# Mutating an antibody Fv against a Verrucomicrobiota carrier domain

The target is a carrier domain-containing protein from unclassified Verrucomicrobiota, and the sequence used may be a single domain of it. Its binding site spans short helices and neighbouring loops, mixing acidic, polar and hydrophobic side chains.

Target sequence: MTNTAQRVRELAAEEFQVSANEVQPTSGPEDIKGWDSTAHMRLMARIEETFSVSLDIEEIVEMVTIQAIIDTIKAKIGKS

Starting Fv: VH: QVQLQQPGAELVKPGASVKLSCKASGYTSTTYEMHWVKQRPGHGLEWIGEINTHNGKTNYNEKIQKKATLTADKSSSTAFMQLSSLTSEDSAVYYCARMIGIFIVNVWGAGTTVTVSS VL: DILLTQSPAILSVSPGERVSFSCRASQSIFVFFHWYQQRTNGSPRLLIKYFNLLDSGIPSRFSGSGSGTDFTLSINSVESEDIANYYCQQQVGSKATFGSGTKLEIK

Co-folded model of the target and the binder:
Amino acid sequence: MTNTAQRVRELAAEEFQVSANEVQPTSGPEDIKGWDSTAHMRLMARIEETFSVSLDIEEIVEMVTIQAIIDTIKAKIGKS
Amino acid sequence: QVQLQQPGAELVKPGASVKLSCKASGYTSTTYEMHWVKQRPGHGLEWIGEINTHNGKTNYNEKIQKKATLTADKSSSTAFMQLSSLTSEDSAVYYCARMIGIFIVNVWGAGTTVTVSS
Amino acid sequence: DILLTQSPAILSVSPGERVSFSCRASQSIFVFFHWYQQRTNGSPRLLIKYFNLLDSGIPSRFSGSGSGTDFTLSINSVESEDIANYYCQQQVGSKATFGSGTKLEIK
């Protein structure tokens, strides 16, 4: 488990109001009750702040699983 | 590519019920939600509700009188909407629509025209 | 719940003109806001997804902009095939809401 992955799971658990154990890499909005569009955008804002990255709309709408979120962050950190 | 098949027309009597079908074909990678939308002649689009076609969970528009009951048959990839206690105000085109992606309704059936006539 | 107010109800323009459709939300909406075209006797067709992304196969004369509560659909140079009703739509939470629509007429 990388520091990025653990931190994303913690942020997601907070925003979706679930335990970290309920947040799996394959989890998407249909798997987590609290993962609605409002929570999604709050999570995106927390990610930008926490990882010092800027997300565009195409990235935001493709972050459809926890793993997709982790992968996007890693790619943006690796480029900078 | 996802396609949604709906029967073209239903003629029903006031007070009766009708069950409308929406058969999905093709591949989807992200979501199982099926939405239903009503459009009366000369009017705009009114969201009725949605159903998750894998687990059967529903969410209805609480601002309109409940006329609809949504169900799904996972094995046939078919969603259903039963309309009950029909009146002339229920005469409309009823669309099913599917979400591909997140938080979007982007694939539409051709609609079923329901005519309630005495 | 969120109300979407579209204005004006009817837009009447000449071919080749730029036209803009307005949709105002009662609460702030960000990316989960979409625009649809519905031609007479047709089903709705997605034009702009996620407020400003052009859907596949949609002509580049269409564009979307806005944020928060104010959203705009634009057609850079109107063509006769653009005669239709245009609807905004949002999905905040699990609920979808449509605006009242704007009819585009070509004079």
């Amino acid at each position: 488990m990388t520091n990025t992955a653990q931190r994303v799971r913690e942020l997601a658990a907070e925003e979706f109001q679930v335990s970290a154990n309920e947040v799996q890499p394959t989890s998407g909005p249909e798997d987590i009750k609290g993962w609605d569009s409002t929570a999604h955008m709050r999570l995106m804002a927390r990610i930008e702040e926490t990882f010092s990255v800027s997300l565009d709309i195409e990235e935001i709408v493709e972050m459809v699983t926890i793993q997709a979120i982790i992968d996007t962050i890693k790619a943006k950190i690796g480029k900078s | 590519q996802v396609q949604l098949q709906q029967p073209g027309a239903e003629l029903v009597k006031p007070g009766a019920s009708v069950k409308l079908s929406c058969k999905a074909s093709g591949y989807t990678s992200t979501t199982y939600e099926m939405h239903w939308v009503k459009q009366r002649p000369g009017h705009g689009l009114e969201w009725i509700g949605e159903i998750n076609t894998h687990n059967g969970k529903t969410n209805y528009n609480e601002k309109i009188q409940k006329k609809a009951t949504l169900t799904a048959d996972k094995s046939s990839s078919t969603a259903f909407m039963q309309l009950s206690s029909l009146t002339s105000e229920d005469s409309a085109v009823y669309y099913c629509a599917r979400m591909i992606g997140i938080f979007i309704v982007n694939v539409w059936g051709a609609g079923t025209t329901v005519t309630v006539s005495s | 719940d969120i109300l979407l107010t579209q204005s004006p109800a009817i837009l009447s323009v000449s071919p080749g003109e730029r036209v803009s459709f307005s949709c105002r939300a009662s609460q702030s909406i960000f990316v989960f806001f979409h625009w649809y075209q519905q031609r007479t006797n047709g089903s709705p067709r997605l034009l702009i997804k996620y407020f400003n992304l052009l859907d596949s196969g949609i002509p580049s004369r269409f564009s979307g902009s806005g944020s928060g509560t104010d959203f705009t659909l634009s057609i850079n140079s109107v063509e006769s095939e653009d005669i239709a009703n245009y609807y905004c739509q949002q999905q905040v939470g699990s609920k979808a809401t449509f605006g009242s629509g704007t009819k585009l007429e070509i004079k």

Every structure and outcome here is computed, not measured. Numbering runs sequentially along each chain rather than following an antibody scheme. Antibody residues are marked heavy-chain or light-chain, and unmarked residues belong to the target. Each trial modifies the baseline, the best design up to that point.

## Trial 1: heavy-chain Ile102 to Phe

With phenylalanine in place of heavy-chain Ile102, the Fv is predicted to bind more weakly. The CDR-H3 isoleucine rests against Pro29, His40, Val61 and Val64, whereas the variant cannot be placed reliably on the target. A rigid ring may be too bulky for this mostly hydrophobic spot.

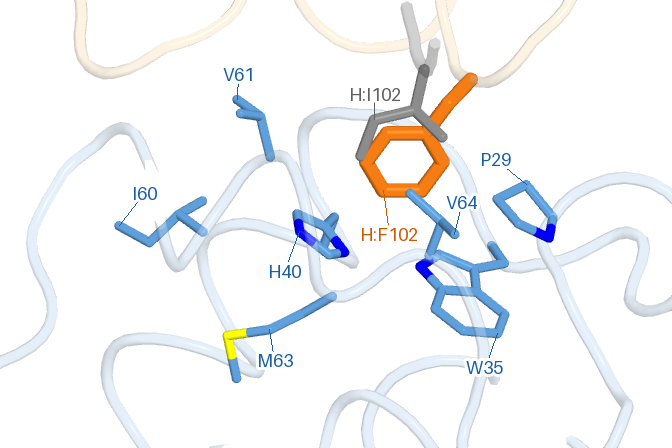
Phenylalanine (orange) in place of heavy-chain Ile102 (gray), with target residues (blue) including Pro29, His40, Val61 and Val64. These views use one predicted model apiece and draw its polar contacts as dashes; some don't hold up in repeat predictions, and the text doesn't count them.

## Trial 2: heavy-chain Tyr32 to His, light-chain Val92 to Leu

Histidine in place of heavy-chain Tyr32, with leucine in place of light-chain Val92, leaves predicted binding about the same. The histidine keeps the CDR-H1 tyrosine's contact and backbone hydrogen bond with Glu30. The CDR-L3 leucine grazes Ser37 and Thr38 as valine does, and also brushes Asp36. Hydrogen bonds from heavy-chain Thr31 to Glu30 and light-chain Gly93 to Ser37 disappear. The baseline stays.

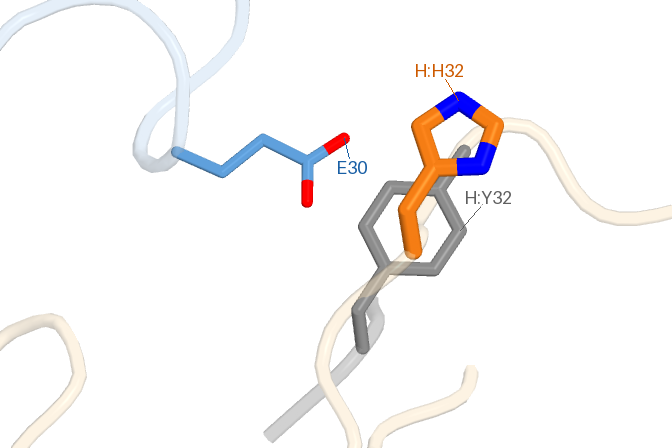
Histidine in place of heavy-chain Tyr32, beside Glu30.

## Trial 3: heavy-chain Ile102 to Thr, light-chain Gly93 to Gln

Threonine in place of heavy-chain Ile102 and glutamine in place of light-chain Gly93 give a design that is inferior by the score. No dependable binding mode emerges. Threonine offers less hydrophobic surface to Val61 and Val64, while glutamine could crowd the glycine's backbone hydrogen bond to Ser37. Either might be responsible.

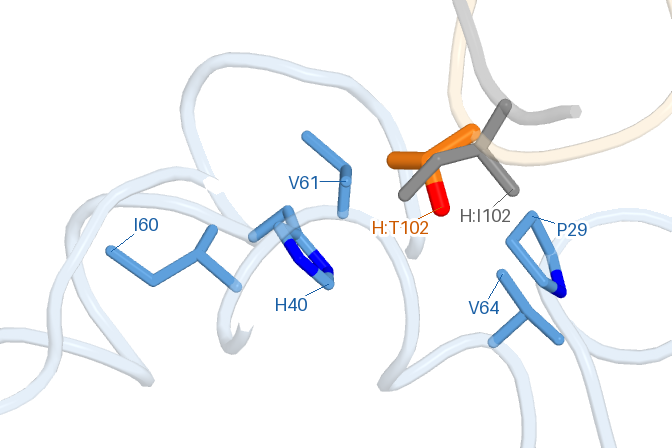
Threonine in place of heavy-chain Ile102, near Pro29, His40, Val61 and Val64.

## Trial 4: heavy-chain Tyr32 to Arg

Arginine in place of heavy-chain Tyr32 makes little difference to the score and is not kept. It preserves the Glu30 interactions and adds a salt bridge to Asp31. However, heavy-chain Thr31 loses its hydrogen bond to Glu30, and light-chain Gln91 and Gly93 lose theirs to Ser37, perhaps cancelling the benefit.

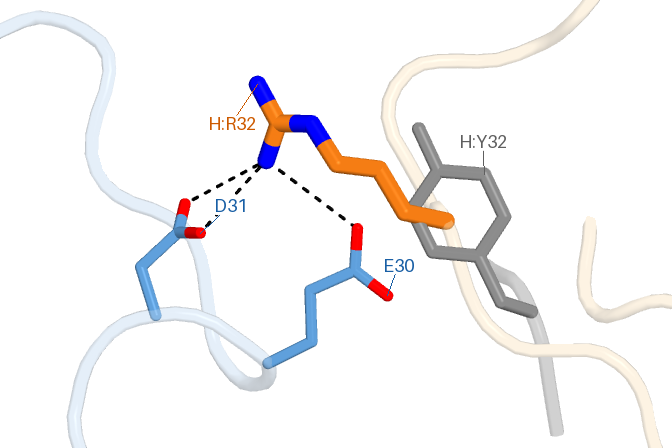
Arginine in place of heavy-chain Tyr32, with Glu30 and Asp31.

## Trial 5: light-chain Phe32 to Leu and Val92 to Pro

Weaker binding is predicted for leucine in place of light-chain Phe32 together with proline in place of light-chain Val92. The variant's position on the target is uncertain. Leucine may not cover Ser37, His40 and Met41 as the CDR-L1 ring does, and proline could distort the CDR-L3 backbone that bonds to Ser37.

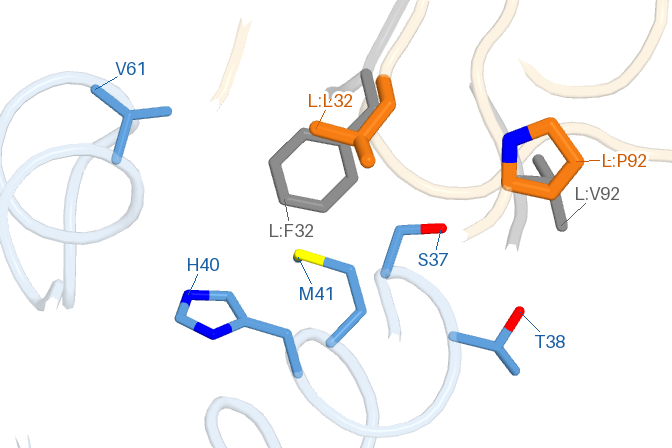
Leucine and proline in place of light-chain Phe32 and Val92, overlaid on the baseline pose near Ser37, Thr38, His40 and Met41.

## Trial 6: heavy-chain Tyr32 to His and Phe103 to Gly

The design with histidine in place of heavy-chain Tyr32 and glycine in place of heavy-chain Phe103 is inferior by the score. It has no trustworthy docking position. The CDR-H3 phenylalanine lies against Pro29, Trp35, Asp36, Ser37 and His40. Since the histidine is tolerated in trial 2, losing this ring is the likelier cause.

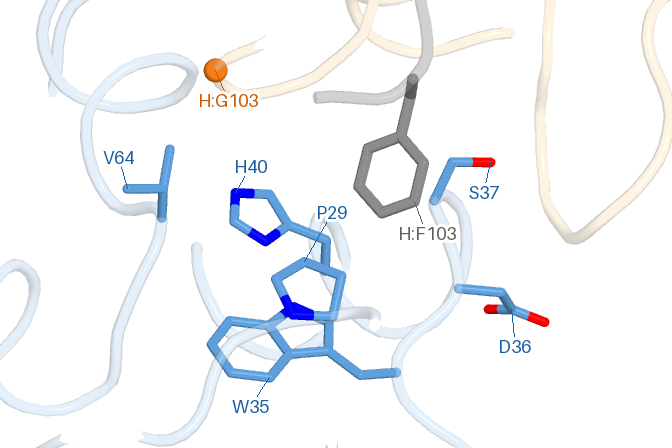
Glycine in place of heavy-chain Phe103, overlaid on the baseline pose near Pro29, Trp35, Asp36, Ser37 and His40.

## Trial 7: heavy-chain Lys57 to Tyr

With tyrosine in place of heavy-chain Lys57, the Fv is predicted to bind more tightly and becomes the baseline. The CDR-H2 lysine has no lasting target contact, but tyrosine leans against the target's Lys33. The gain may come from that contact or from removing a positive charge near another. It comes despite heavy-chain Thr31 losing its hydrogen bond to Glu30.

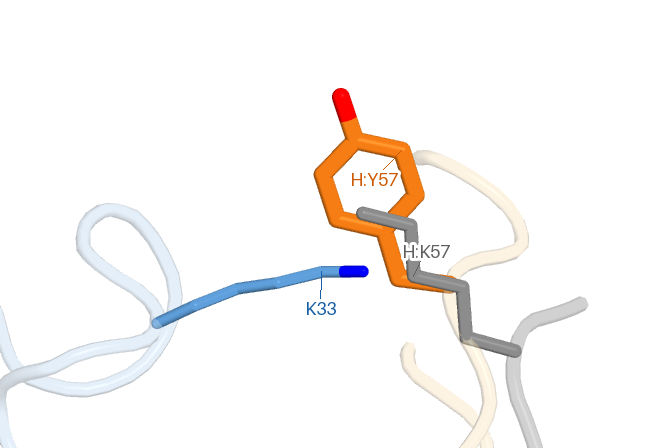
Tyrosine in place of heavy-chain Lys57, beside Lys33.

## Trial 8: light-chain Val92 to Leu

Leucine in place of light-chain Val92, this time alone, is inferior by the score. Both side chains only skim Ser37 and Thr38, so the contacts do not explain the decline. The same mutation is part of a neutral pair in trial 2, suggesting that context matters.

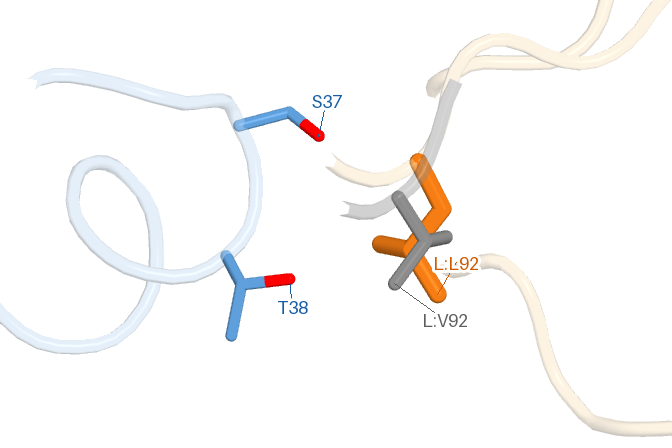
Leucine in place of light-chain Val92, near Ser37 and Thr38.

## Trial 9: heavy-chain Thr31 to Val and Ile102 to Leu, light-chain Ser94 to Asn

Valine in place of heavy-chain Thr31, leucine in place of heavy-chain Ile102 and asparagine in place of light-chain Ser94 are together superior by the score, and all carry forward. Leucine meets the same residues as isoleucine, consistent with a spot suited to medium aliphatic side chains. Valine touches Glu30 more lightly than threonine, asparagine only brushes Asp36 as serine does, and heavy-chain Tyr32 loses its backbone bond to Glu30. These contacts leave the gain unexplained.

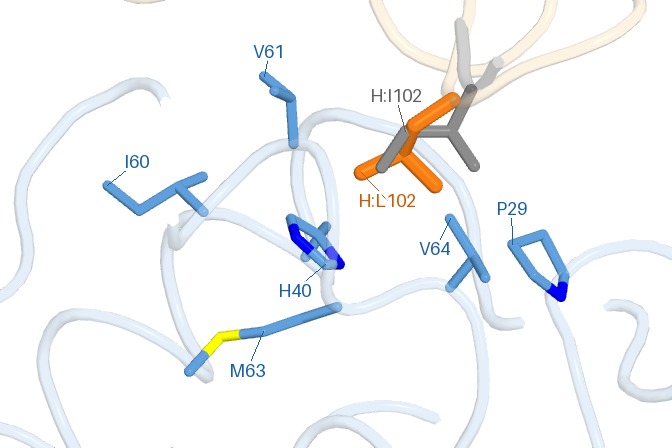
Leucine in place of heavy-chain Ile102, among Pro29, His40, Val61 and Val64.

## Trial 10: light-chain Val31 to Ile and Ala96 to Ile

Tighter binding is predicted with isoleucine in place of both light-chain Val31 and Ala96, making this the new baseline. In CDR-L1, the valine contacts Met41, while its longer replacement reaches Ile57 and Ile60. Light-chain Phe30 now meets Met41, and heavy-chain Glu33 meets Glu30. Better hydrophobic coverage is a plausible explanation. Neither residue at light-chain position 96 holds a target contact, though an indirect effect is possible.

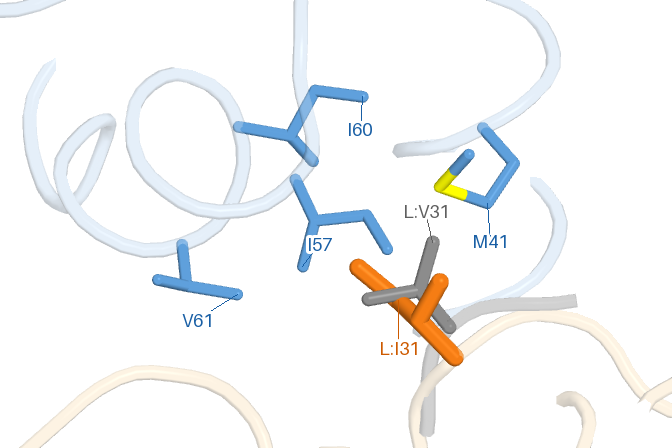
Isoleucine in place of light-chain Val31, with Met41, Ile57, Ile60 and Val61.

## Trial 11: heavy-chain Tyr32 to Trp, light-chain Leu53 to Asn

Tryptophan in place of heavy-chain Tyr32, paired with asparagine in place of light-chain Leu53, is predicted to bind more weakly. The tyrosine grazes Glu30 and Asp31, but tryptophan grazes only Glu30. In CDR-L2, asparagine gives up leucine's faint contact with Glu58. Such marginal changes offer no clear cause.

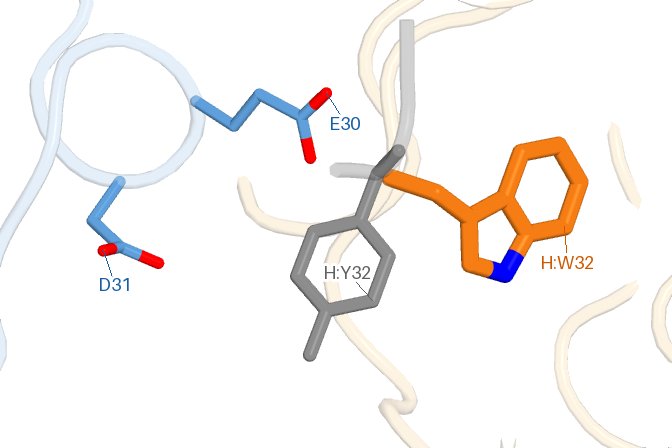
Tryptophan in place of heavy-chain Tyr32, near Glu30 and Asp31.

## Trial 12: heavy-chain Tyr32 to Gly and Phe103 to Leu, light-chain Val92 to Thr

Glycine in place of heavy-chain Tyr32, leucine in place of heavy-chain Phe103 and threonine in place of light-chain Val92 yield a design far inferior by the score. The modelled complex is unreliable. The tyrosine and valine make only light contacts, so suspicion falls on the phenylalanine, whose flat face against Pro29, Trp35 and His40 leucine may not reproduce. The trial cannot separate the three.

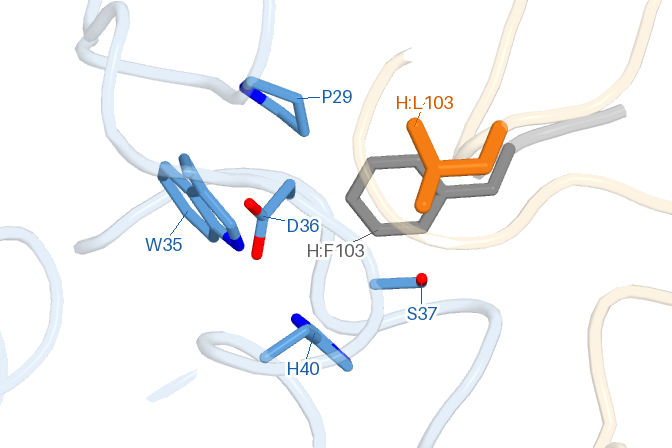
Leucine in place of heavy-chain Phe103, with Pro29, Trp35, Asp36, Ser37 and His40.

## Trial 13: heavy-chain Val31 to Lys

Lysine in place of heavy-chain Val31 is superior by the score and joins the baseline. Valine simply rests against Glu30, whereas lysine keeps that contact and adds a backbone hydrogen bond. Its positive charge may also suit this acidic edge, although no salt bridge appears.

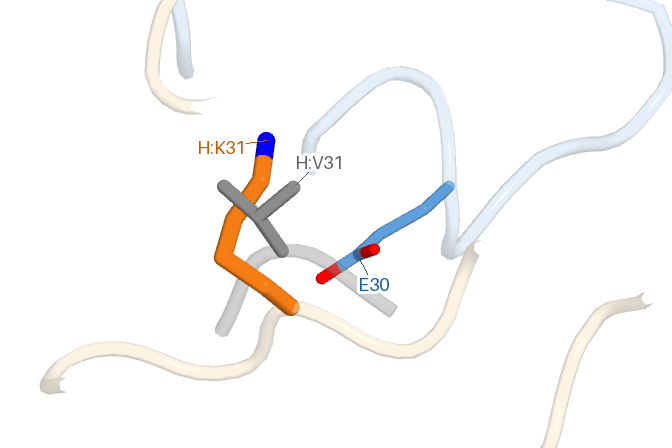
Lysine in place of heavy-chain Val31, beside Glu30.

## Trial 14: heavy-chain Tyr32 to Lys, light-chain Asn52 to Arg

The Fv with lysine in place of heavy-chain Tyr32 and arginine in place of light-chain Asn52 is predicted to bind more tightly, and both mutations are kept. Lysine retains the contact and backbone bond that tyrosine makes with Glu30 in this baseline, and adds a salt bridge to Asp31. Arginine forms another with Glu58, where asparagine has no steady partner. Meanwhile, heavy-chain Leu102 loses touch with Pro29 and Val64.

Charge pairing probably helps, but neither mutation can take the credit alone, particularly since a bridge to Asp31 brings no net gain in trial 4.

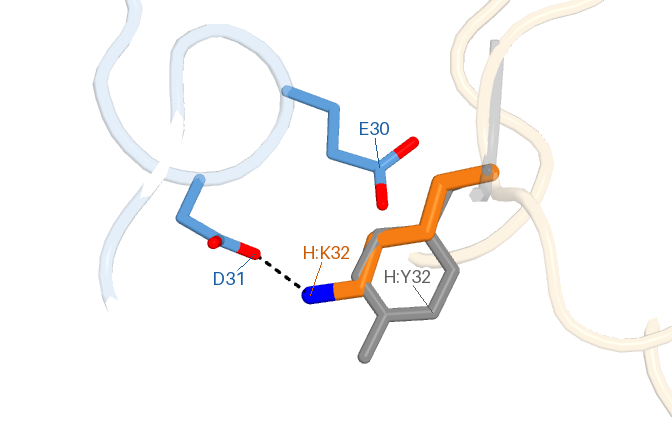
Lysine in place of heavy-chain Tyr32, with Glu30 and Asp31.

## Trial 15: heavy-chain Tyr57 to Asn, light-chain Asp55 to Glu

Predicted binding is essentially unchanged by asparagine in place of heavy-chain Tyr57 and glutamate in place of light-chain Asp55, so neither is adopted. Asparagine has a much lighter contact with Lys33, and neither light-chain acid engages the target steadily. Heavy-chain Glu33 gains a backbone hydrogen bond to Glu30. The tyrosine ring appears dispensable here.

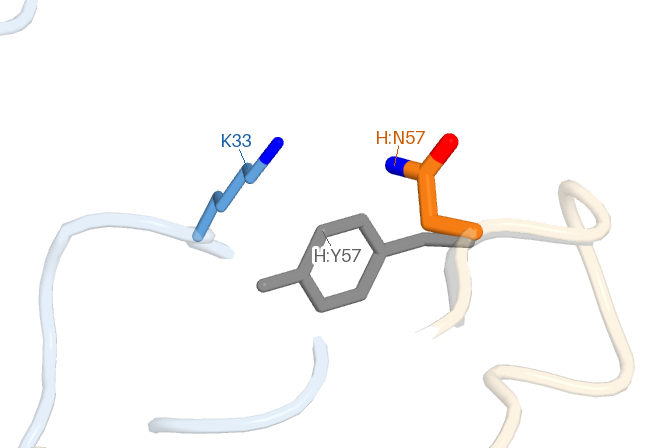
Asparagine in place of heavy-chain Tyr57, near Lys33.

## Trial 16: heavy-chain Glu33 to Phe and Tyr57 to Asp, light-chain Leu53 to Met

Phenylalanine in place of heavy-chain Glu33, aspartate in place of heavy-chain Tyr57 and methionine in place of light-chain Leu53 score about level with the baseline, which stands. Phenylalanine adds a backbone bond to the existing Glu30 contact. Methionine lies against Ile57, Glu58 and Val61, where leucine only skims Glu58. However, aspartate scarcely reaches Lys33, and heavy-chain Asn52 loses its hydrogen bond to the Glu30 backbone. Gains and losses may balance.

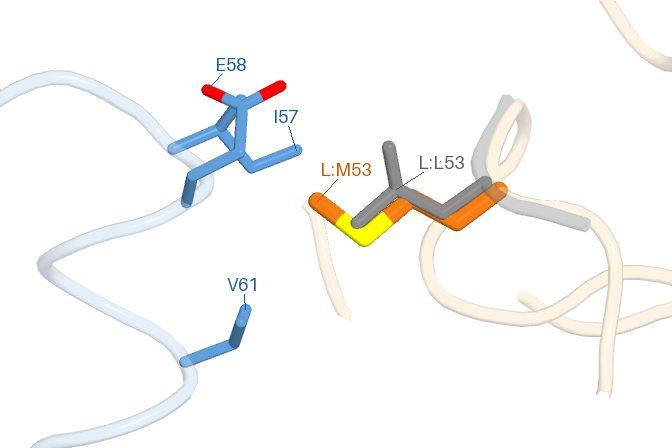
Methionine in place of light-chain Leu53, with Ile57, Glu58 and Val61.

## Trial 17: heavy-chain Phe103 to Gly

With glycine in place of heavy-chain Phe103 as its only mutation, the Fv is predicted to bind far more weakly. Without the ring against Pro29, Trp35, Asp36, Ser37 and His40, no credible complex is found. This isolates the mutation suspected in trial 6 and suggests that the ring anchors the interface.

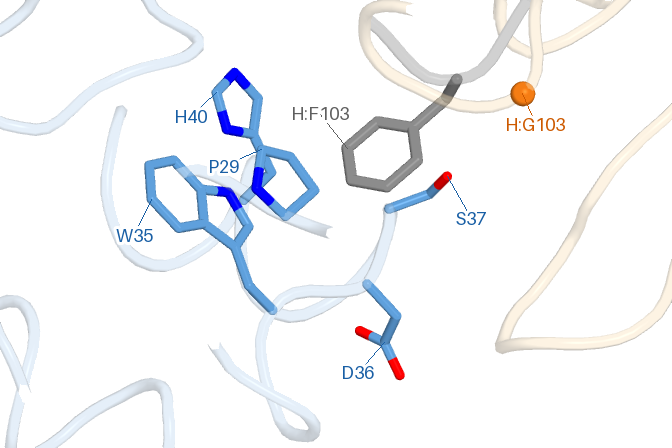
Glycine in place of heavy-chain Phe103, with Pro29, Trp35, Asp36, Ser37 and His40.

## The final design

The best design comes from trial 14. It is far superior to the start by the score, and its interface is predicted with confidence. It carries heavy-chain Lys31, Lys32, Tyr57 and Leu102, and light-chain Ile31, Arg52, Asn94 and Ile96.

Final Fv: VH: QVQLQQPGAELVKPGASVKLSCKASGYTSTKKEMHWVKQRPGHGLEWIGEINTHNGYTNYNEKIQKKATLTADKSSSTAFMQLSSLTSEDSAVYYCARMIGLFIVNVWGAGTTVTVSS VL: DILLTQSPAILSVSPGERVSFSCRASQSIFIFFHWYQQRTNGSPRLLIKYFRLLDSGIPSRFSGSGSGTDFTLSINSVESEDIANYYCQQQVGNKITFGSGTKLEIK

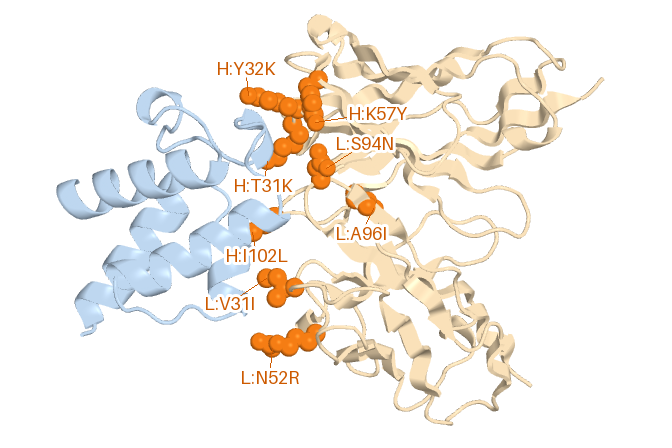
The final complex, with the target pale blue, the Fv pale orange and side chains that differ from the start as orange spheres.

## What this target wants from a binder

The predictions favor a hydrophobic centre: phenylalanine at heavy-chain 103 against Pro29, Trp35 and His40, and leucine or isoleucine at heavy-chain 102 against His40 and Val61. Alongside it, light-chain Phe30, Ile31, Phe32, Tyr50 and Phe51 cover the patch around Met41, Ile57, Ile60 and Val61. Light-chain Gln91 and Gly93 supply backbone hydrogen bonds to Ser37.

At the acidic edges, the predictions favor lysine at heavy-chain 31 near Glu30 and, as a pair, lysine at heavy-chain 32 and arginine at light-chain 52, facing Asp31 and Glu58. Opposite Lys33, heavy-chain 57 does better with tyrosine than lysine, and accepts asparagine or aspartate in combination with other mutations.

They argue against removing the heavy-chain 103 ring, placing phenylalanine at heavy-chain 102, or using leucine alone at light-chain 92. Threonine at heavy-chain 102 and changes to light-chain Phe32 or Gly93 also warrant caution, though that evidence comes only from combined mutations.